Designing a minibinder for an ArsR family regulator

The starting design is a 64-residue, three-helix binder: MSREEKYRELLEAIAFVHEYYKERGELRPFVEFTKYLAKRRLGVRVSEREALEIAKEAIRLARQ

Its target is an ArsR family transcriptional regulator from Microbacteriaceae: MHPFEVLAEPVRRRLVEILASGEHTTGELEGVITTEFGVGRTAVQHHLRSLRDAGWIDSRDDWPNRCHHLRHGVIEHIEGYVFDLRRLWDQRVGWNGEEQSPFEPQHTRKGKRGHRRDPDDIWLHALD

Predicted complex (target, then binder):
Amino acid sequence: MHPFEVLAEPVRRRLVEILASGEHTTGELEGVITTEFGVGRTAVQHHLRSLRDAGWIDSRDDWPNRCHHLRHGVIEHIEGYVFDLRRLWDQRVGWNGEEQSPFEPQHTRKGKRGHRRDPDDIWLHALD
Amino acid sequence: MSREEKYRELLEAIAFVHEYYKERGELRPFVEFTKYLAKRRLGVRVSEREALEIAKEAIRLARQ
Repeated sequence: MHPFEVLAEPVRRRLVEILASGEHTTGELEGVITTEFGVGRTAVQHHLRSLRDAGWIDSRDDWPNRCHHLRHGVIEHIEGYVFDLRRLWDQRVGWNGEEQSPFEPQHTRKGKRGHRRDPDDIWLHALD
Repeated sequence: MSREEKYRELLEAIAFVHEYYKERGELRPFVEFTKYLAKRRLGVRVSEREALEIAKEAIRLARQ
């Protein structure tokens, strides 16, 4: 899942911000979120489940509490998208007088954003 | 944090993001990002070949 899809929802974004500071119990997260957003505890637990389903958090029991933390790689995943945009921006040339754009329009349901397979993608199986 | 711990965290991060790049068929962006992470997290400049070897180790460990 694209990291900006995960972060588009304000409560999930705030949960990630809080969890960036370290491990927190469900009760701590509920306390902050219900106060700041005026949502119920069930909504908070729903968002925590969404984060687990996205593979962004792990949870563990530490009775009577349940604790949550960001998985390693979440911050880097977000950073990777910005890094990729920066590479495109640093190499931007704009219209170059050719009949076709270097980026093809994306019309598929898969949502590839005008990308074609890069000829350098001969590395595609190097990591199988 | 020790250098060994930083390296392990780097491998975990590389394995995490690899699935996203693999699904999109974007190996060159993945390799370039792996090089960036090695420099940013460990202060080490690596070649494309070295980045692929680091990524292979990360993927191997994540599959266990």

The binder's first two helices lie against the target's stretch from Arg71 to Arg87, while its second and third meet the target's Trp123 and Leu127. All structures and binding outcomes here are computed by prediction, not measured. Each step alters the reference, the best design so far. Substituted residues always belong to the binder, and their partners to the target.

1. Q: Glu9 rests on His72, and Arg41 forms salt bridges with Glu76 and Glu79. Do Glu9 to Val and Arg41 to Gln raise, lower or preserve predicted binding? A: They lower it sharply, leaving no reliable pose. Neutral glutamine cannot pair charges with the two glutamates, a plausible cause, though Val9 may contribute.

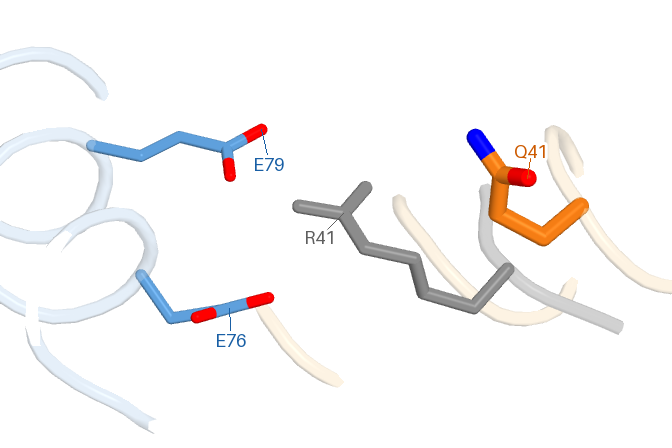
Arg41 to Gln, overlaid on the earlier pose near Glu76 and Glu79, with the old side chain gray, the new one orange and target residues blue. In every panel, a dashed line is a polar contact in that particular model; the description keeps to bonds found in a majority of the models.

2. Q: Ala13 touches Glu76, and Phe16 sits among Gly55, Arg71, Gly73, Val74 and His77. Are Ala13 to Asn and Phe16 to Thr likely to strengthen binding? A: No, they probably weaken it greatly, and no convincing complex emerges. Threonine may be too small to replace the ring, or asparagine may crowd Glu76.

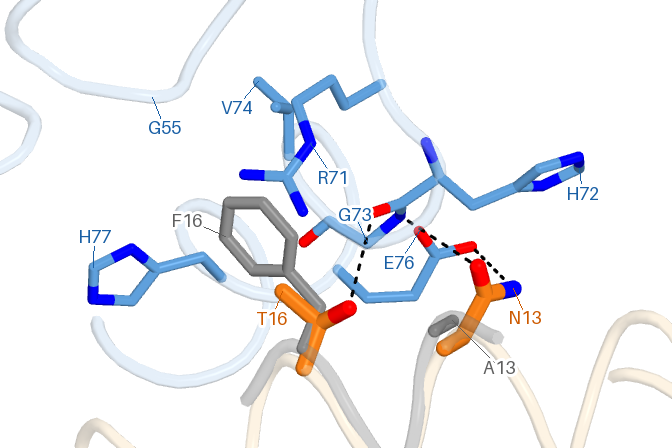
Phe16 to Thr and Ala13 to Asn, with target Gly55, Val74, Glu76 and His77.

3. Q: Phe16 lies between Gly55 and His77, and Pro29 grazes Asp84 and Arg87. Are Phe16 to Tyr and Pro29 to Gln neutral for binding? A: Yes, predicted to be about neutral, so the reference stands. Tyr16 hydrogen-bonds to the Gly55 backbone but gives up His77, and the binder's Tyr20 loses His2. Gln29 only brushes Asp84. Gains and losses may cancel.

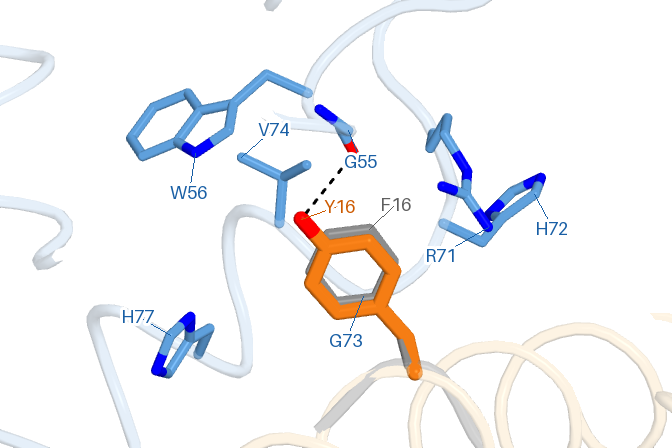
Phe16 to Tyr, with target Gly55, Arg71, Gly73 and Val74.

4. Q: Pro29 hardly reaches Asp84 and Arg87, while Leu52 leans on Trp123 and Leu127. Frankly, are Pro29 to Gln and Leu52 to Ile bad news? A: No, good news: predicted binding rises, and both carry forward. Their own contacts change little, but the binder's His18 and Tyr21 gain backbone hydrogen bonds to Leu127 and Gly80, and its Lys22 reaches Asp128. Isoleucine's different branching may reseat the binder slightly, though it is not tested alone.

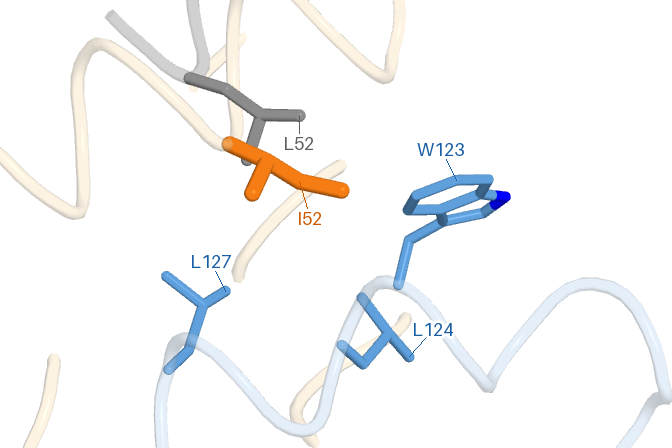
Leu52 to Ile, with target Trp123, Leu124 and Leu127.

5. Q: Val17 touches His77, and Tyr21 hydrogen-bonds to Asp84 and the Gly80 backbone. Relative to the reference, do Val17 to Ile and Tyr21 to Arg make a tighter or looser binder? A: Tighter, by prediction, and this becomes the reference. The larger Ile17 reaches Glu76 as well as His77. Arg21 keeps the Gly80 bond and forms a salt bridge with Asp84, which the binder's Gln29 now also contacts. Fuller packing and complementary charge could both help.

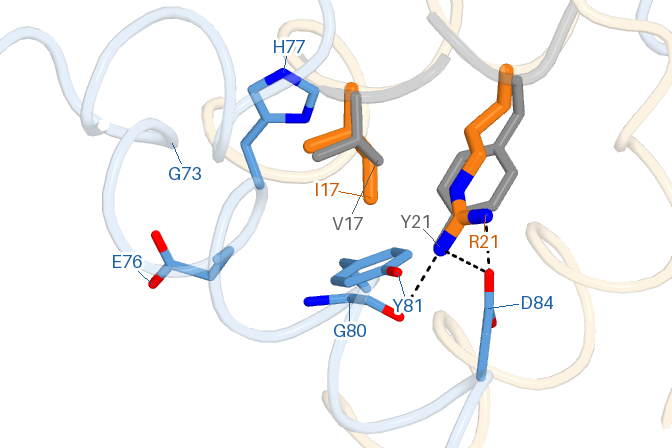
Tyr21 to Arg and Val17 to Ile, with target Glu76, His77, Gly80 and Asp84.

6. Q: Glu12 lies against His72, and Phe16 occupies the site beside Gly55. If we swap in Glu12 to Asp and Phe16 to Tyr, does the binder hold on differently? A: Yes, its predicted hold is far weaker, with no dependable pose. Tyr16 is tolerated in step 3, so suspicion falls on aspartate, which is shorter and less suited to a helix.

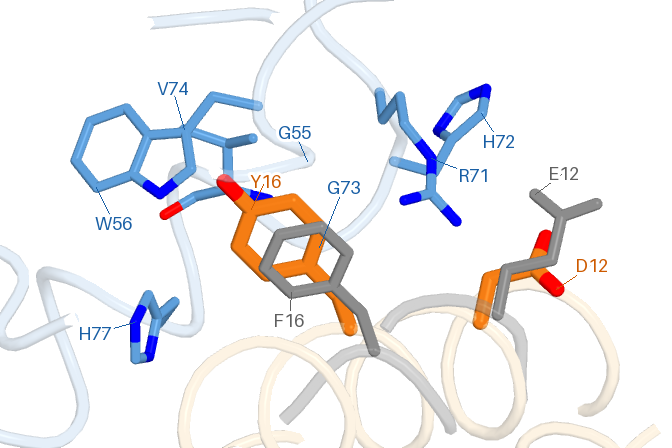
Phe16 to Tyr and Glu12 to Asp, overlaid on the earlier pose near target Gly55 and His72.

7. Q: Phe16 nestles against Val74 and its neighbors, and Leu27 meets Leu127. Do Phe16 to His and Leu27 to Val raise, lower or preserve predicted binding? A: They lower it greatly, and the binder cannot be placed with confidence. A smaller, more polar ring and a shorter branch could each thin the hydrophobic packing.

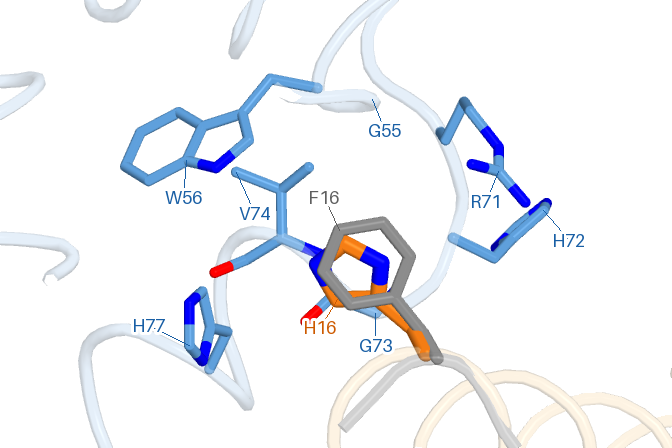
Phe16 to His, overlaid on the earlier pose near target Gly55, Val74 and His77.

8. Q: Ile17 contacts Glu76 and His77, and Tyr20 contacts Met1, His2 and His77. Are Ile17 to Val and Tyr20 to Phe likely to strengthen binding? A: No, they probably weaken it a great deal. Val17 keeps both partners, but Phe20 keeps only His77, and the binder's Lys22 leaves Asp128. Tyrosine's hydroxyl may be what reaches the target's N-terminus, though the smaller valine could also matter.

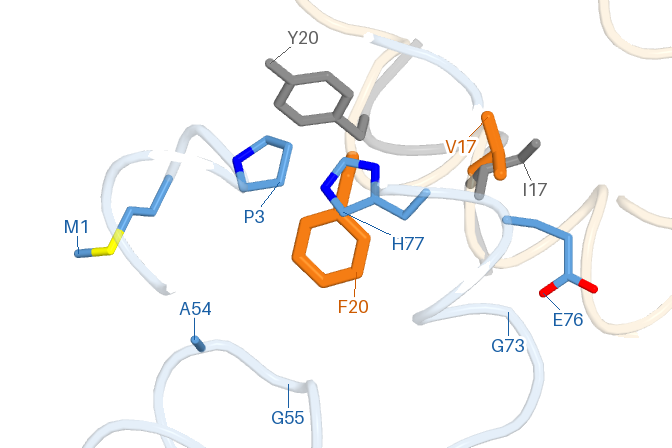
Tyr20 to Phe and Ile17 to Val, with target Met1, Glu76 and His77.

9. Q: Arg21 engages Gly80 and Asp84, and Gln29 also touches Asp84. Are Arg21 to Tyr and Gln29 to Pro neutral? A: No, they are predicted to be very detrimental. Tyr21 hydrogen-bonds to Asp84, but Pro29 scarcely reaches it. The binder shifts, gaining contact with Trp123 while its His18 loses the Leu127 bond and its Arg28 loses a salt bridge to Asp121. Both restored residues serve in the starting design, so their cost probably depends on their surroundings.

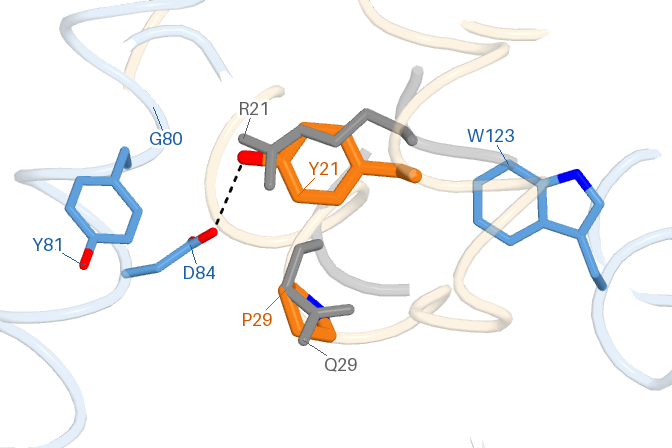
Arg21 to Tyr and Gln29 to Pro, with target Gly80, Asp84 and Trp123.

10. Q: Ala13 touches Glu76, Gln29 touches Asp84, Phe33 covers Glu76, Glu79, Gly80 and Phe83, and Arg40 pairs with Glu79. Are Ala13 to Asn, Gln29 to Tyr, Phe33 to His and Arg40 to Asn bad news? A: Yes, predicted binding suffers badly, and no clear pose remains. Losing a hydrophobic ring and a salt bridge could explain it, but no substitution can be singled out.

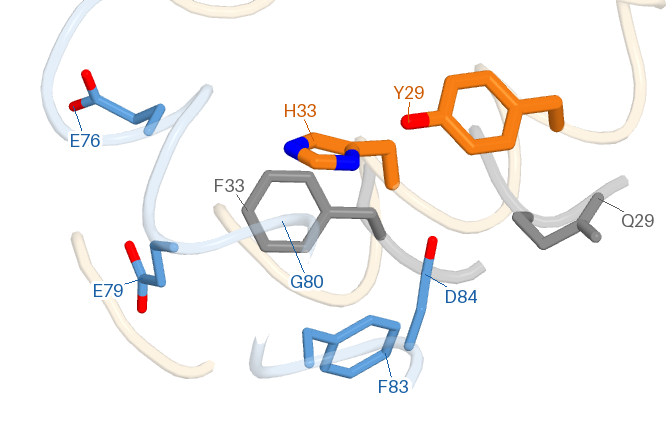
Phe33 to His and Gln29 to Tyr, overlaid on the earlier pose near target Glu79, Phe83 and Asp84.

11. Q: Leu27 meets Leu127, Arg28 engages Asp121 and Leu124, Phe33 spans Glu76 to Phe83, and Ala55 skims Leu127. Do Leu27 to Met, Arg28 to Leu, Phe33 to Gln and Ala55 to Asp give a tighter or looser binder? A: Far looser, as modelled, with no trustworthy pose. The variant drops a charge pair and an aromatic contact, and puts an acid near a leucine. Any of these might hurt.

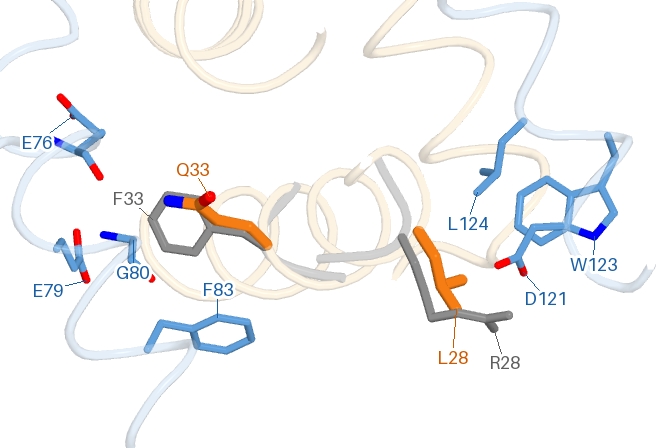
Phe33 to Gln and Arg28 to Leu, overlaid on the earlier pose near target Phe83, Asp121 and Leu124.

12. Q: Glu32 rests on Phe83 and Arg87, and Lys56 just reaches Ala126 and Leu127. With Glu32 to Gln and Lys56 to Val, does the binder hold on differently? A: Not really; the prediction is much the same, and neither is kept. Gln32 retains both partners, and Val56 settles against Ala126. Position 32 seems to contribute shape more than charge.

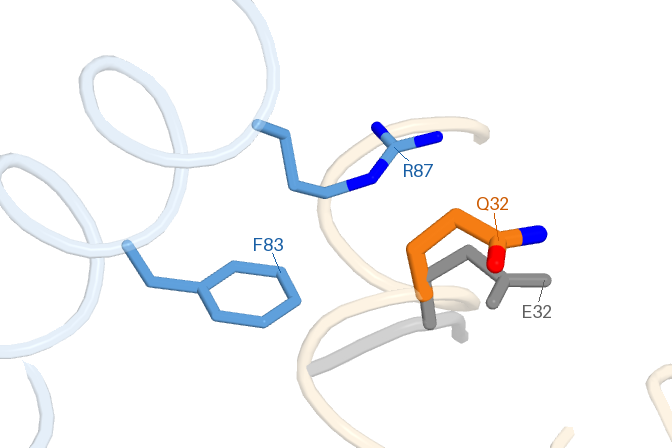
Glu32 to Gln, with target Phe83 and Arg87.

13. Q: Ala13 abuts Glu76, Arg21 and Arg28 pair with Asp84 and Asp121, and Glu32 touches Phe83 and Arg87. Do Ala13 to Arg, Arg21 to Pro, Arg28 to Ser and Glu32 to Tyr raise, lower or preserve predicted binding? A: They lower it steeply, with no credible pose. Likely reasons include removing two salt-bridging arginines and placing proline within a helix.

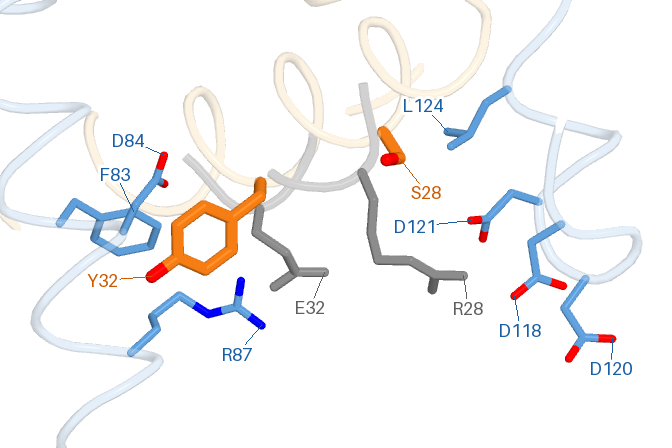
Glu32 to Tyr and Arg28 to Ser, overlaid on the earlier pose near target Phe83, Arg87 and Asp121.

14. Q: Phe16 contacts Arg71 and its neighbors, and Arg21 engages Gly80 and Asp84. Are Phe16 to Lys and Arg21 to Tyr likely to strengthen binding? A: No, they probably weaken it severely, and the pose is uncertain. Lysine puts a positive charge near Arg71 in place of a ring, while tyrosine forfeits the salt bridge.

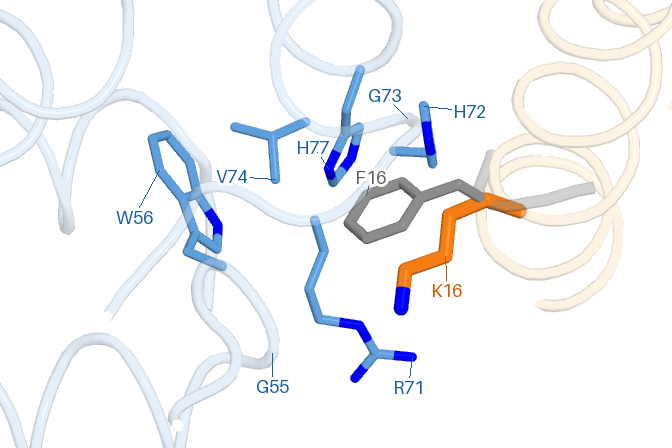
Phe16 to Lys, with target Gly55, Arg71 and Val74.

15. Q: Gln29 touches Asp84, and Ile52 sits on Trp123 and Leu127. Are Gln29 to Glu and Ile52 to Leu neutral? A: No, they are predicted to be detrimental. Both keep their partners, but the binder's His18 and Leu27 lose Leu127, while its Ala55 gains it. Glu29 may repel Asp84, and the His18 bond that arrives with Ile52 in step 4 departs with it here, hinting that branching matters.

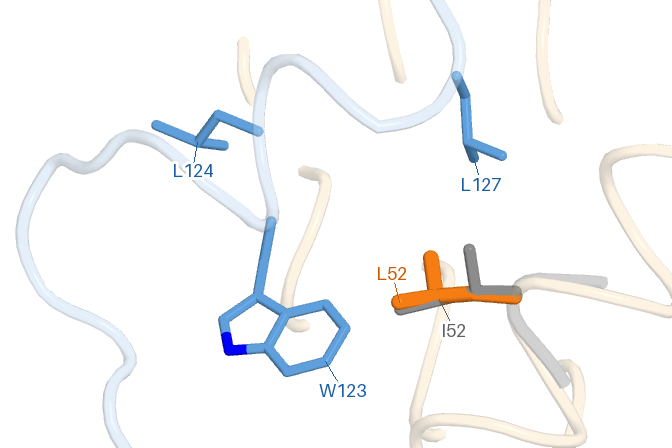
Ile52 to Leu, with target Trp123, Leu124 and Leu127.

16. Q: Glu48 has no lasting target contact, and Arg63 grazes Asp128. Are Glu48 to Lys and Arg63 to Phe bad news? A: Yes, predicted binding suffers heavily. Yet Lys48 forms salt bridges with Asp118 and Asp121 and touches Asp120, while Phe63 makes no steady contact. These contacts do not explain the drop.

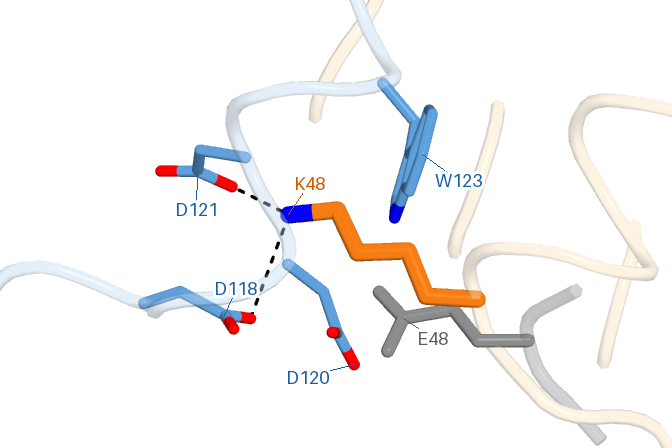
Glu48 to Lys, with target Asp118, Asp120 and Asp121.

17. Q: Glu12 touches His72, Phe16 lies beside Gly55, and Glu23 and Ala38 have no steady partners. Do Glu12 to Gln, Phe16 to Tyr, Glu23 to Ser and Ala38 to Val give a tighter or looser binder? A: Tighter, as computed, and all four join the reference. Gln12 keeps His72, while Ser23 and Val38 stay off the interface. Tyr16 adds the Gly55 backbone bond while retaining all of phenylalanine's partners. That may help, but steps 3 and 6 show that tyrosine does not guarantee a gain.

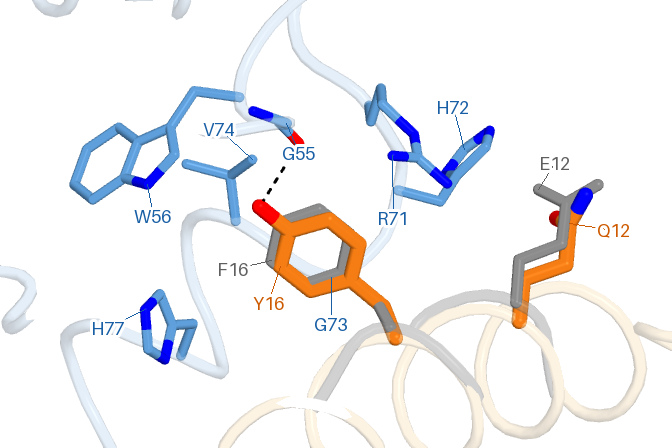
Phe16 to Tyr and Glu12 to Gln, with target Gly55, His72 and His77.

18. Q: Tyr20 contacts Met1, His2 and His77, and Arg49 lies on Trp123. With Tyr20 to Gly and Arg49 to Thr, does the binder hold on differently? A: Yes, its predicted hold is far weaker, with no settled pose, so the reference stays. Glycine removes the ring and may loosen the helix, and threonine may fall short of Trp123.

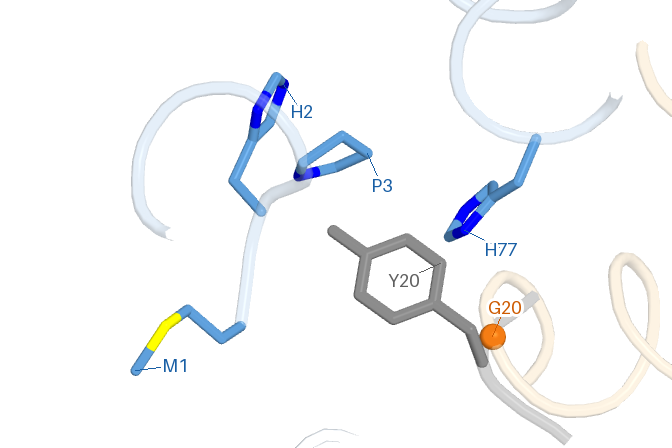
Tyr20 to Gly, with target Met1, His2 and His77.

The best design overall comes from step 17, combines the substitutions of steps 4, 5 and 17, and is predicted to bind far better than the start: MSREEKYRELLQAIAYIHEYRKSRGELRQFVEFTKYLVKRRLGVRVSEREAIEIAKEAIRLARQ

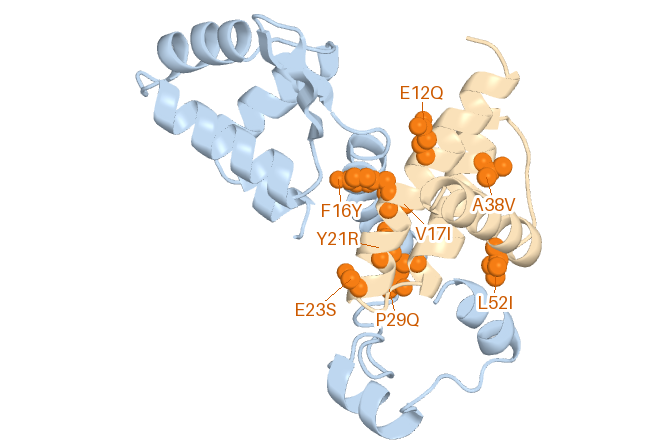
The final complex, with the target pale blue, the binder pale orange and side chains that differ from the start as orange spheres.

The predictions favor aromatic rings on the binder: Tyr16 or Phe16 beside the target's Gly55 and Val74, Tyr20 at its N-terminus, and Phe33 over its Gly80 and Phe83. They favor the binder's Ile17 against the target's Glu76 and His77, and its Leu27, Phe30 and Ile52 around the target's Leu127, whose backbone bonds to the binder's His18.

The target's acids appear to suit arginines: binder position 21 for Asp84, 28 for Asp120 or Asp121, 40 for Glu79 and 41 for Glu76. Neutral glutamine fits binder positions 12 and 29. Since substitutions always come in groups, the cautions are inferences: avoid shrinking the rings, removing these arginines, enlarging Ala13, shortening position 12, or adding an acid beside the target's Asp84. An extra salt bridge is no assurance of better predicted binding.